# A minibinder against a PemK/MazF toxin, side chain by side chain

Our target was a type II toxin-antitoxin system toxin of the PemK/MazF family, from a Deltaproteobacteria bacterium: MPVGVPRRWHVYVVDREPRVGTKPGKQRPCLAIQPVEFGEAGLRSTVVLPTTTRLVRGEAFPLRVRVPAGVCRLAKDSDILIDQILARDNDLFRKDLGILPEGLQQEVRSALTEFLDLA

And here is the 88-residue minibinder we started with: DNDSYEDASEDDRIRFLSFLIRIRRNAREAAEKMRKKGKSEEEVNKVRRLADVGKQILIERFKSNKDPKKAIKEAKEFAEYLKSLAKQ

The two are predicted to dock like this:
């Protein structure tokens, strides 16, 4: 079932690219960081941060924000890739994995602000 | 174990860049606190220039790839030094 308009702070299974031929597209969990009202008003893409299970050893804030296994139904410890801001068509969002806990939302806000020098 | 972690050189790059970002933030906070304490713009700008030059030197050392872990350690130490200035 389609997930509808992606909501900010939810982690979704997102196809990285549209399917090509008979090959399935690669999927990865991505954190939506775009306010939902833009999609509700017809904007067809949503800005996300992808996640990875290829973890950096040691301290890596602000470029990485660690999400423990179990959070948002993630099977493994994962890092949110703060520097890999992407826009994806809303029709590539496959499954809602749940909302990121508030403390991690704040950590992501701080990381983006520091990385992009927006304070 | 297998593919759970970034390769070593990418690990080092992410950590180094993260400390460069902290250097920028800590220098800005130090400059703001100096202004609140009545320091001159000349004194404030010396700290900002120190941070800029320090970042450039650290970037050059990291790019040389002779000892990336030393460059990371130096970046961390410089970030902490600038943080200590913000507390004065």
């Amino acid at each position: 079932m389609p997930v509808g308009v992606p909501r900010r702070w939810h982690v979704y299974v997102v196809d990285r690219e549209p399917r090509v031929g008979t090959k399935p597209g690669k999927q990865r969990p991505c954190l939506a960081i775009q306010p939902v009202e833009f999609g509700e008003a017809g904007l067809r893409s949503t800005v996300v941060l992808p996640t990875t299970t290829r973890l950096v050893r040691g301290e890596a804030f602000p470029l990485r924000v660690r999400v423990p296994a179990g959070v948002c139904r993630l099977a493994k410890d994962s890092d949110i890739l703060i520097d890999q801001i992407l826009a994806r068509d809303n029709d590539l969002f496959r499954k809602d994995l749940g909302i990121l806990p508030e403390g991690l939302q704040q950590e992501v806000r701080s990381a983006l602000t520091e990385f992009l020098d927006l304070a | 174990d297998n593919d759970s972690y970034e390769d070593a050189s990418e690990d080092d790059r992410i950590r180094f860049l993260s400390f460069l970002i902290r250097i920028r933030r800590n220098a800005r906070e130090a400059a703001e606190k100096m202004r609140k304490k009545g320091k001159s713009e000349e004194e404030v700008n010396k700290v900002r220039r120190l941070a800029d030059v320090g970042k450039q030197i650290l970037i050059e050392r990291f790019k040389s790839n002779k000892d990336p872990k030393k460059a990371i350690k130096e970046a961390k130490e410089f970030a902490e030094y600038l943080k200590s200035l913000a507390k004065q």

Picture the binder's first helix lying along a target loop, R54 to L63, and reaching across to target E114, F115 and D117. The binder's N-terminal loop ran beside target L55. Every structure and outcome I'll describe was computed, with no experiment behind it.

A script made each mutant by editing the parent sequence, meaning the best binder up to that point.

## The first helix and the N-terminal loop

Let's begin with R24->N. This arginine hydrogen-bonded to the backbone of target E114 and F115 and formed a salt bridge with D117. The edit seemed to diminish predicted affinity. N24 held no lasting contact, and binder S18 lost its bond to target L63. Asparagine was presumably too short, and it lacked the charge.

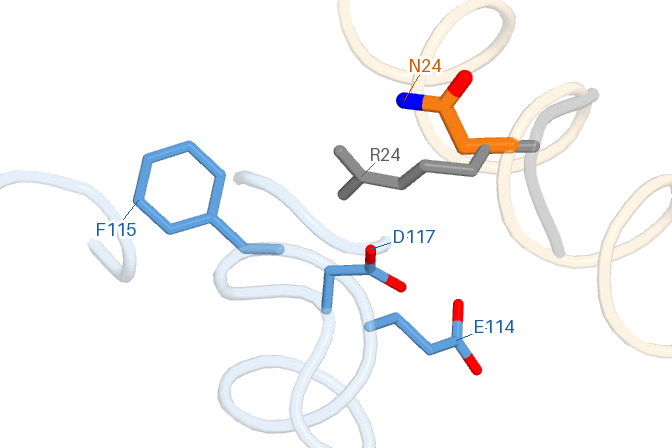
R24->N beside target E114, F115 and D117, with the old side chain gray, the new one orange and target residues blue. These views use one predicted model apiece and draw its polar contacts as dashes; the discussion ignores those that don't recur across predictions.

Next came D3->P with E6->D. D3 had no regular partner, while E6 lay against target R54 and paired backbones with L55. With these edits, the binder likely ranked alongside the parent sequence in predicted binding. Neither new residue engaged the target, so E6's contacts looked dispensable. Ties, like losses, were set aside.

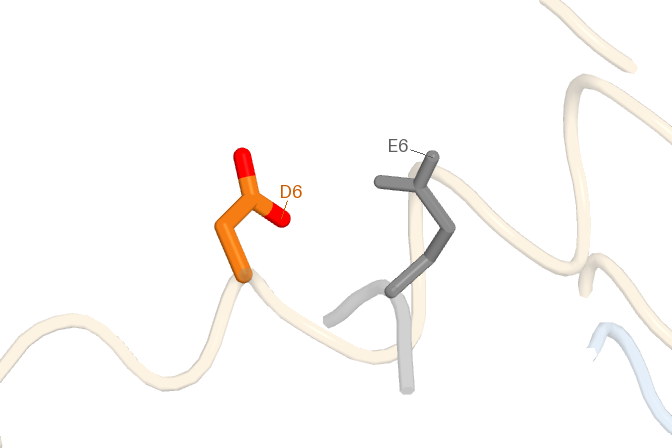
E6->D, with the old binder laid onto the new pose and no target residue close enough to draw.

Now take Y5->E with S18->A. Y5 rested on target L55 and R57, and S18 bonded to the backbone of target A60 and L63. This mutant was predicted to keep the affinity of the parent sequence. E5 let go, and A18 still touched A60 but gave up the hydrogen bonds. Apparently neither original side chain was essential.

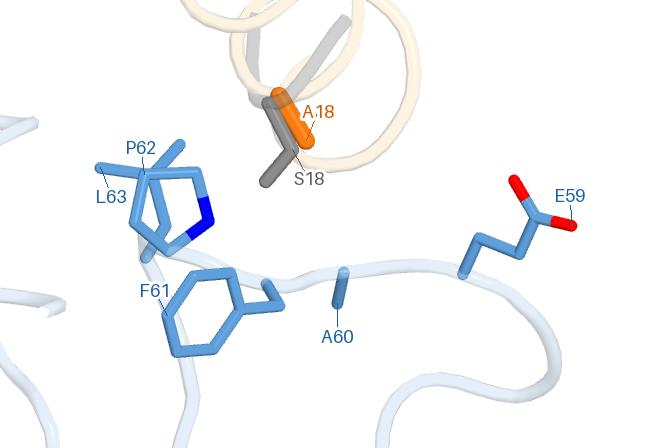
S18->A beside the target loop from E59 to L63.

What about R25->K? R25 lay against target E114 and formed a salt bridge with it. The edit probably improved binding, as modelled, and entered the parent sequence. K25 still touched E114 without the bridge, and binder R22 stopped packing against target E59. Those contacts don't explain the gain.

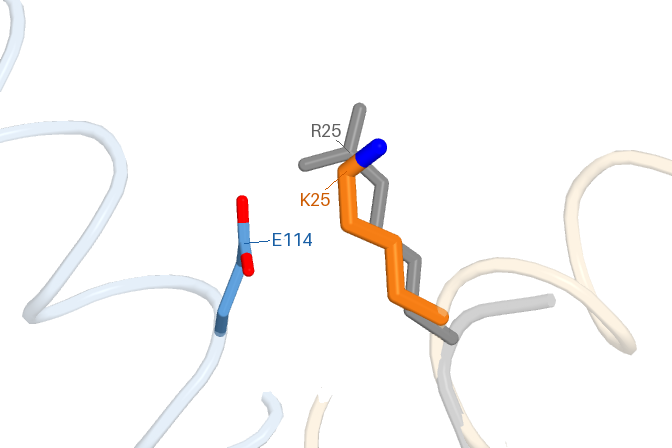
R25->K beside target E114.

## The helix against target P62, L63 and D117

The next mutant paired N2->L with I21->H. N2 had no steady partner, whereas I21 nestled among target P62, L63, E114 and F115. If you made these edits, predicted binding went down. The pose shifted, L2 grazed target R57, and H21 met F61, P62 and E114, leaving L63 and F115. I suspect the polar ring suited that greasy patch poorly.

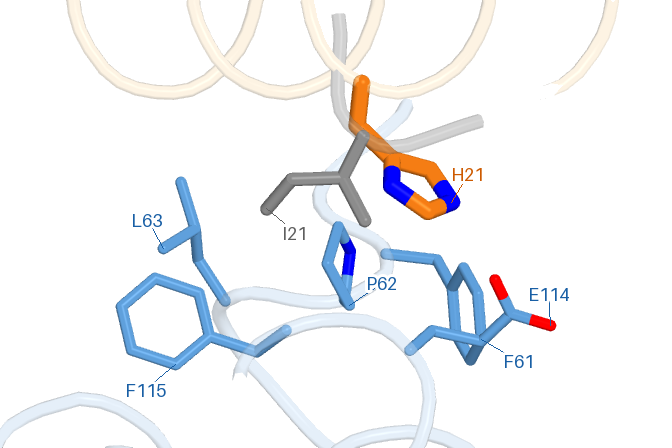
I21->H among target F61, P62, L63, E114 and F115.

Then came E6->N with R24->V. By now E6 had no stable contact, while R24 still held target E114, F115 and D117. Here's my read on the prediction: probably a large loss in affinity. N6 brushed target R54 and V56, V24 found no partner, and binder R22 lost its salt bridge to target E59. Removing R24 was the likelier cause.

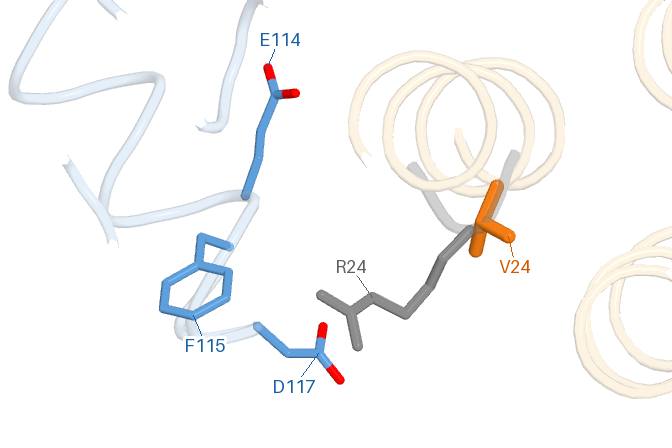
R24->V with target E114, F115 and D117.

Consider I14->L with R15->Y. Both original residues touched target V56, and I14 also reached L63 and R64. The pair seemed to lower modelled affinity. Yet L14 added target A60, and Y15 added G58, A60 and a bond to the R57 backbone. Perhaps the cost lay elsewhere: binder S18 lost its bond to target L63, and binder R28 switched its salt bridge from target D117 to E114.

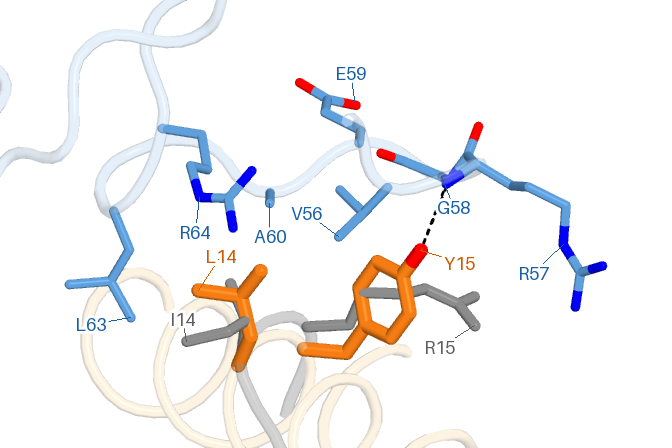
I14->L and R15->Y with target V56 through A60, L63 and R64.

D11->M came with I21->K. D11 leaned on target V56, and I21 sat in its patch around target P62 and F115. With these edits, the binder ranked far below the parent sequence in predicted binding. No reliable pose emerged, so I can only suggest that the hydrophobic patch resisted a charge.

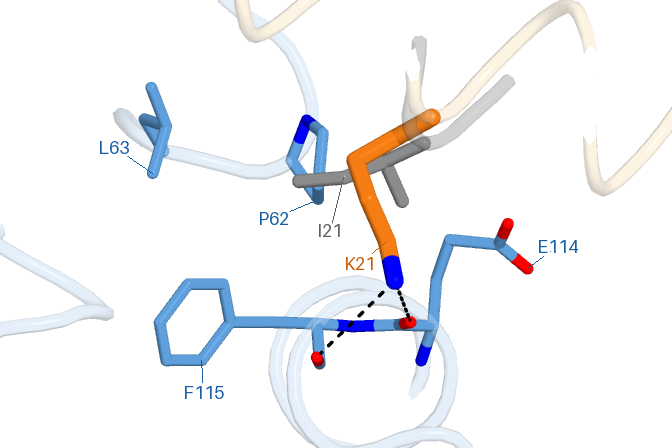
I21->K with target P62, L63, E114 and F115.

D3->L changed a loop residue with no lasting hold on the target. This mutant was expected to retain the parent sequence's affinity. Leucine found no partner either, which may be why it mattered so little.

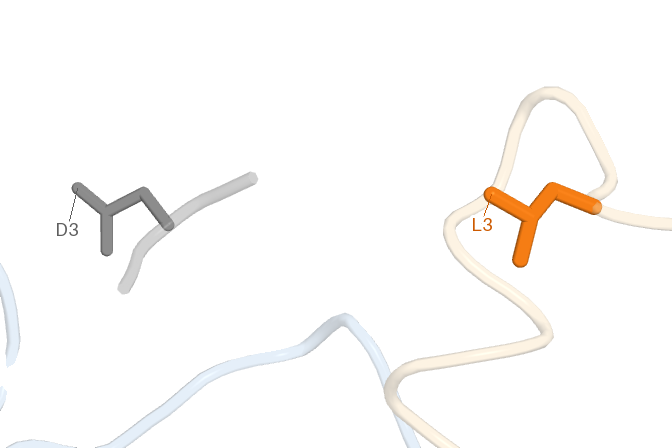
D3->L, with the old binder overlaid on the new pose and no target residue within drawing range.

Now try F19->M with R24->H. F19 touched target E59, and R24 had its network with target E114, F115 and D117. Going by the prediction, the pair probably impaired binding severely. The binder could not be placed with confidence. Histidine, shorter and mostly neutral, was plausibly a poor substitute for arginine, though F19->M may have contributed.

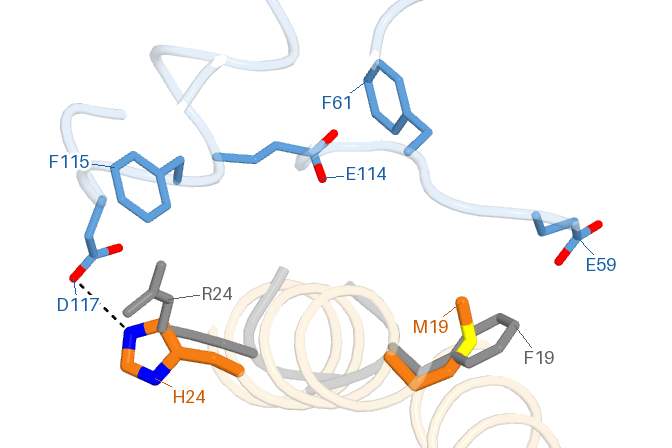
R24->H and F19->M with target E59, F61, E114, F115 and D117.

I21->L arrived with D52->E. I21 contacted target P62, L63, E114 and F115, while D52, in the binder's second helix, had no steady target partner. If you made both edits, computed binding went up, and both were carried forward. L21 kept P62, L63 and F115, and E52 stayed uninvolved. Binder R28 traded target D117 for E114, and binder R24 lost its bond to F115. Leucine's shape may have fitted better, but neither edit was tested alone.

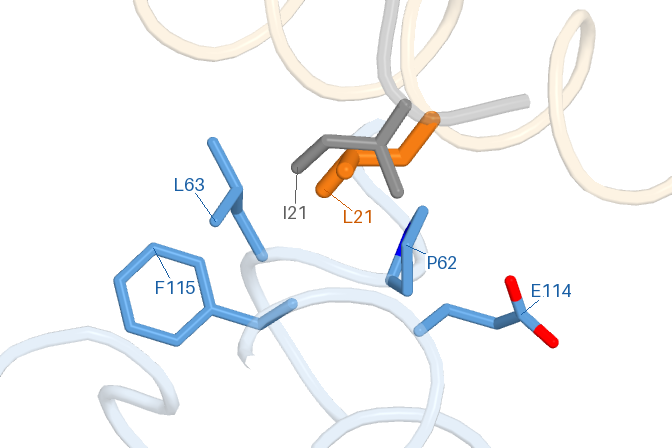
I21->L among target P62, L63, E114 and F115.

## The rim and the surrounding scaffold

D3->L returned with D7->E, both at loop positions without stable target contacts. My read on this pair: probably no real difference in predicted affinity. L3 only skimmed target R54 and E7 remained free, presumably too little to matter.

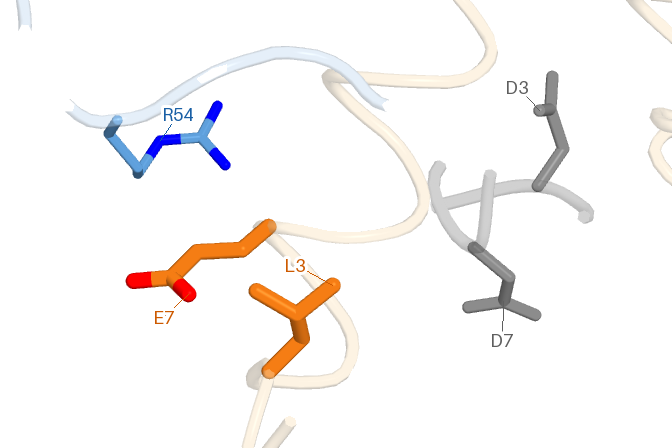
D7->E and D3->L with target R54, the old binder laid onto the new pose.

Next were R22->M and R28->T. R22 formed a salt bridge with target E59 and bonded to the F61 backbone; R28 bridged to target E114 and touched A119. These edits seemed to diminish predicted affinity sharply. M22 settled against target F61 and P62, T28 made no lasting contact, and binder F19 left target E59. Losing positive partners for both glutamates was a plausible cause, though I can't divide the blame.

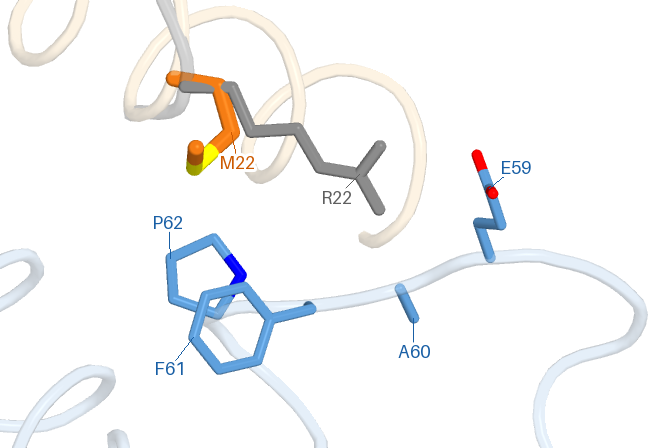
R22->M beside target E59, A60, F61 and P62.

How about L20->K with K25->M? L20 had no regular target contact, and K25 lay against target E114. With these edits, the binder likely ranked level with the parent sequence in modelled binding. K20 stayed free, while M25 touched target F61 and E114. Binder R15 gained bonds to the target backbone as binder R22 lost its own. Position 25 apparently did not require a salt bridge.

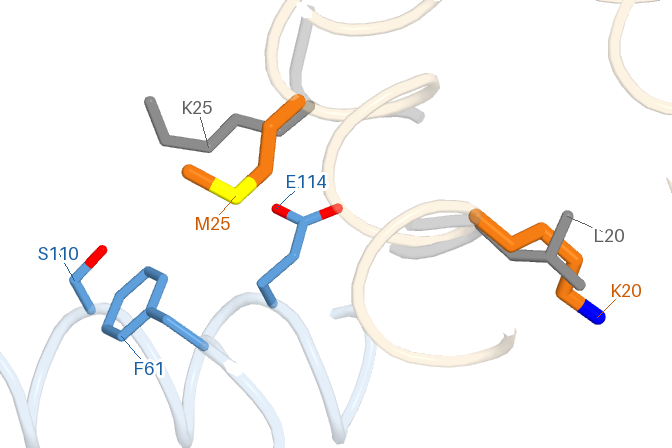
K25->M and L20->K with target F61, S110 and E114.

K37->E and I59->M sat in the binder's first and second helices, and neither old residue engaged the target. This mutant was predicted to gain affinity, and it became the parent sequence. The new residues made no steady target contacts either, so the interface offered no explanation.

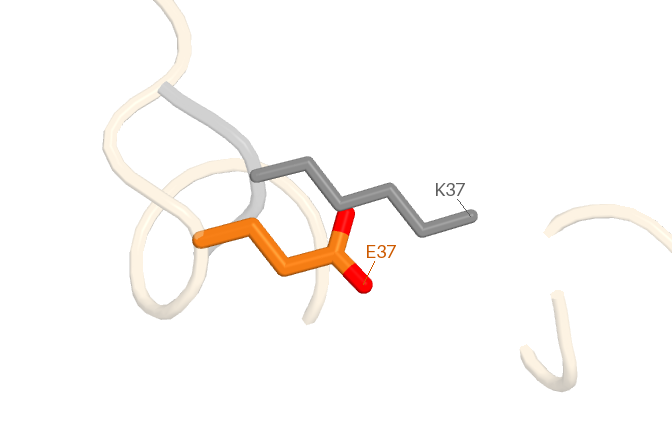
K37->E, with no target residue near enough to draw.

## Along the target loop and its neighboring helix

Then we had R15->Y with L21->A. R15 touched target V56, and L21 covered target P62, L63 and F115. The pair probably impaired binding, as computed. Y15 bonded to the backbone of target R57 and G58, but A21 reached only P62, and binder R22 lost its bridge to target E59. Alanine may have underfilled the patch, although tyrosine at 15 had also appeared in an earlier loss.

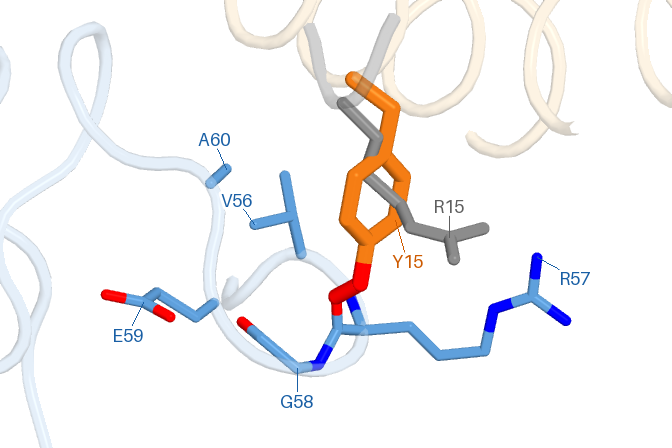
R15->Y beside target V56 through A60.

D12->N and L20->W changed first-helix residues that lacked steady target partners. If you made these edits, predicted binding rose, and both joined the parent sequence. Neither new residue held the target. However, binder S4 and Y5 regained target L55, Y5 bonded to target R54, and binder R15 left target V56. The benefit may have been indirect.

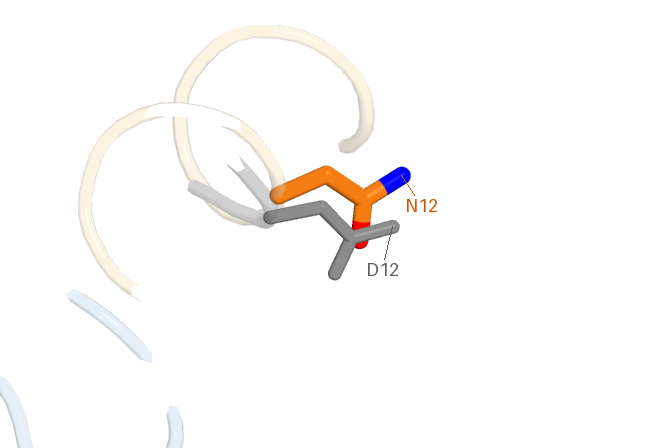
D12->N, with no target residue close enough to show.

L21->Y came alone, replacing the leucine against target P62, L63 and F115. Here's my read: probably a large loss in predicted affinity. Y21 kept P62 and F115 but lost L63, and binder S18 exchanged its backbone partners, target A60 and L63, for F61. The bulky ring likely disturbed how the helix sat.

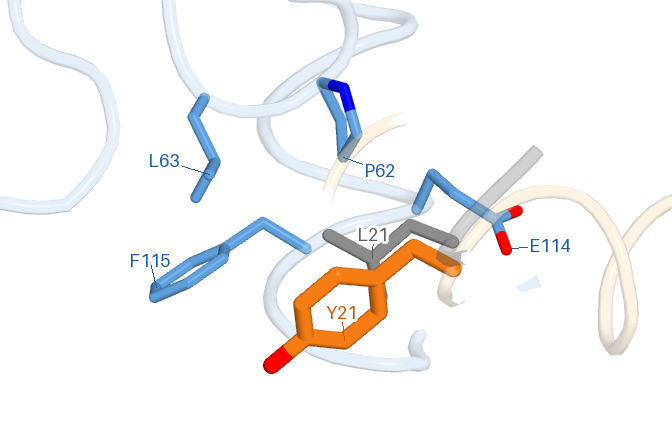
L21->Y among target P62, L63, E114 and F115.

Now take S4->T with R24->I. S4 paired backbones with target L55, and R24 bonded to the target E114 backbone while forming salt bridges with E114 and D117. The edits seemed to reduce computed affinity greatly. T4 preserved the pairing, but I24 had no stable partner, and binder S18 and L21 lost contacts with target L63 and F115, respectively. Again, I suspect the missing arginine.

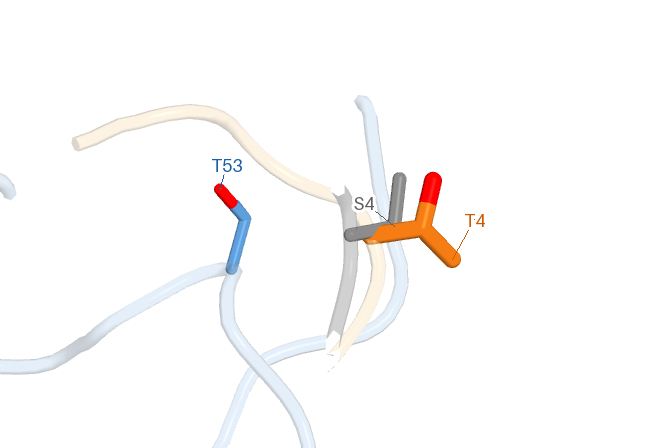
S4->T beside target T53.

## The whole interface

The best design carried D12->N, L20->W, I21->L, R25->K, K37->E, D52->E and I59->M. It ranked far above the start in predicted binding, with a confidently modelled interface.

Here is its sequence: DNDSYEDASEDNRIRFLSFWLRIRKNAREAAEKMRKEGKSEEEVNKVRRLAEVGKQILMERFKSNKDPKKAIKEAKEFAEYLKSLAKQ

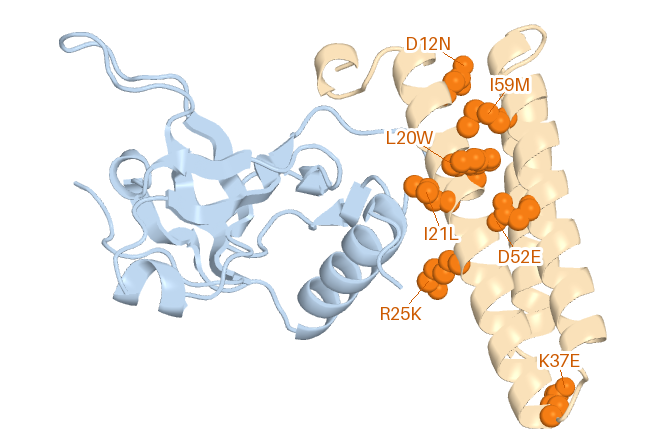
The final complex, with the target pale blue, the binder pale orange and side chains that differ from the start as orange spheres.

So what did this target want? The predictions favored a helix with a medium-sized aliphatic residue at binder position 21, leucine or isoleucine, against target P62, L63 and F115. Binder I14 and L17 extended that surface along target L63. Tyrosine at 21 fared badly, and mutants carrying histidine, lysine or alanine there also fell, though each had a second edit.

Around that patch, the predictions favored arginines facing the target's acids: R24 at E114 and D117, R22 at E59, and R28 at E114. Every mutant replacing R24 lost ground, as did the one replacing R22 and R28 together. Position 25, by contrast, did better with lysine than with arginine, and the N-terminal loop tolerated several changes.

To follow these predictions, keep those arginines and the aliphatic center, be wary of tyrosine at 15, and avoid anything charged, aromatic or tiny at 21.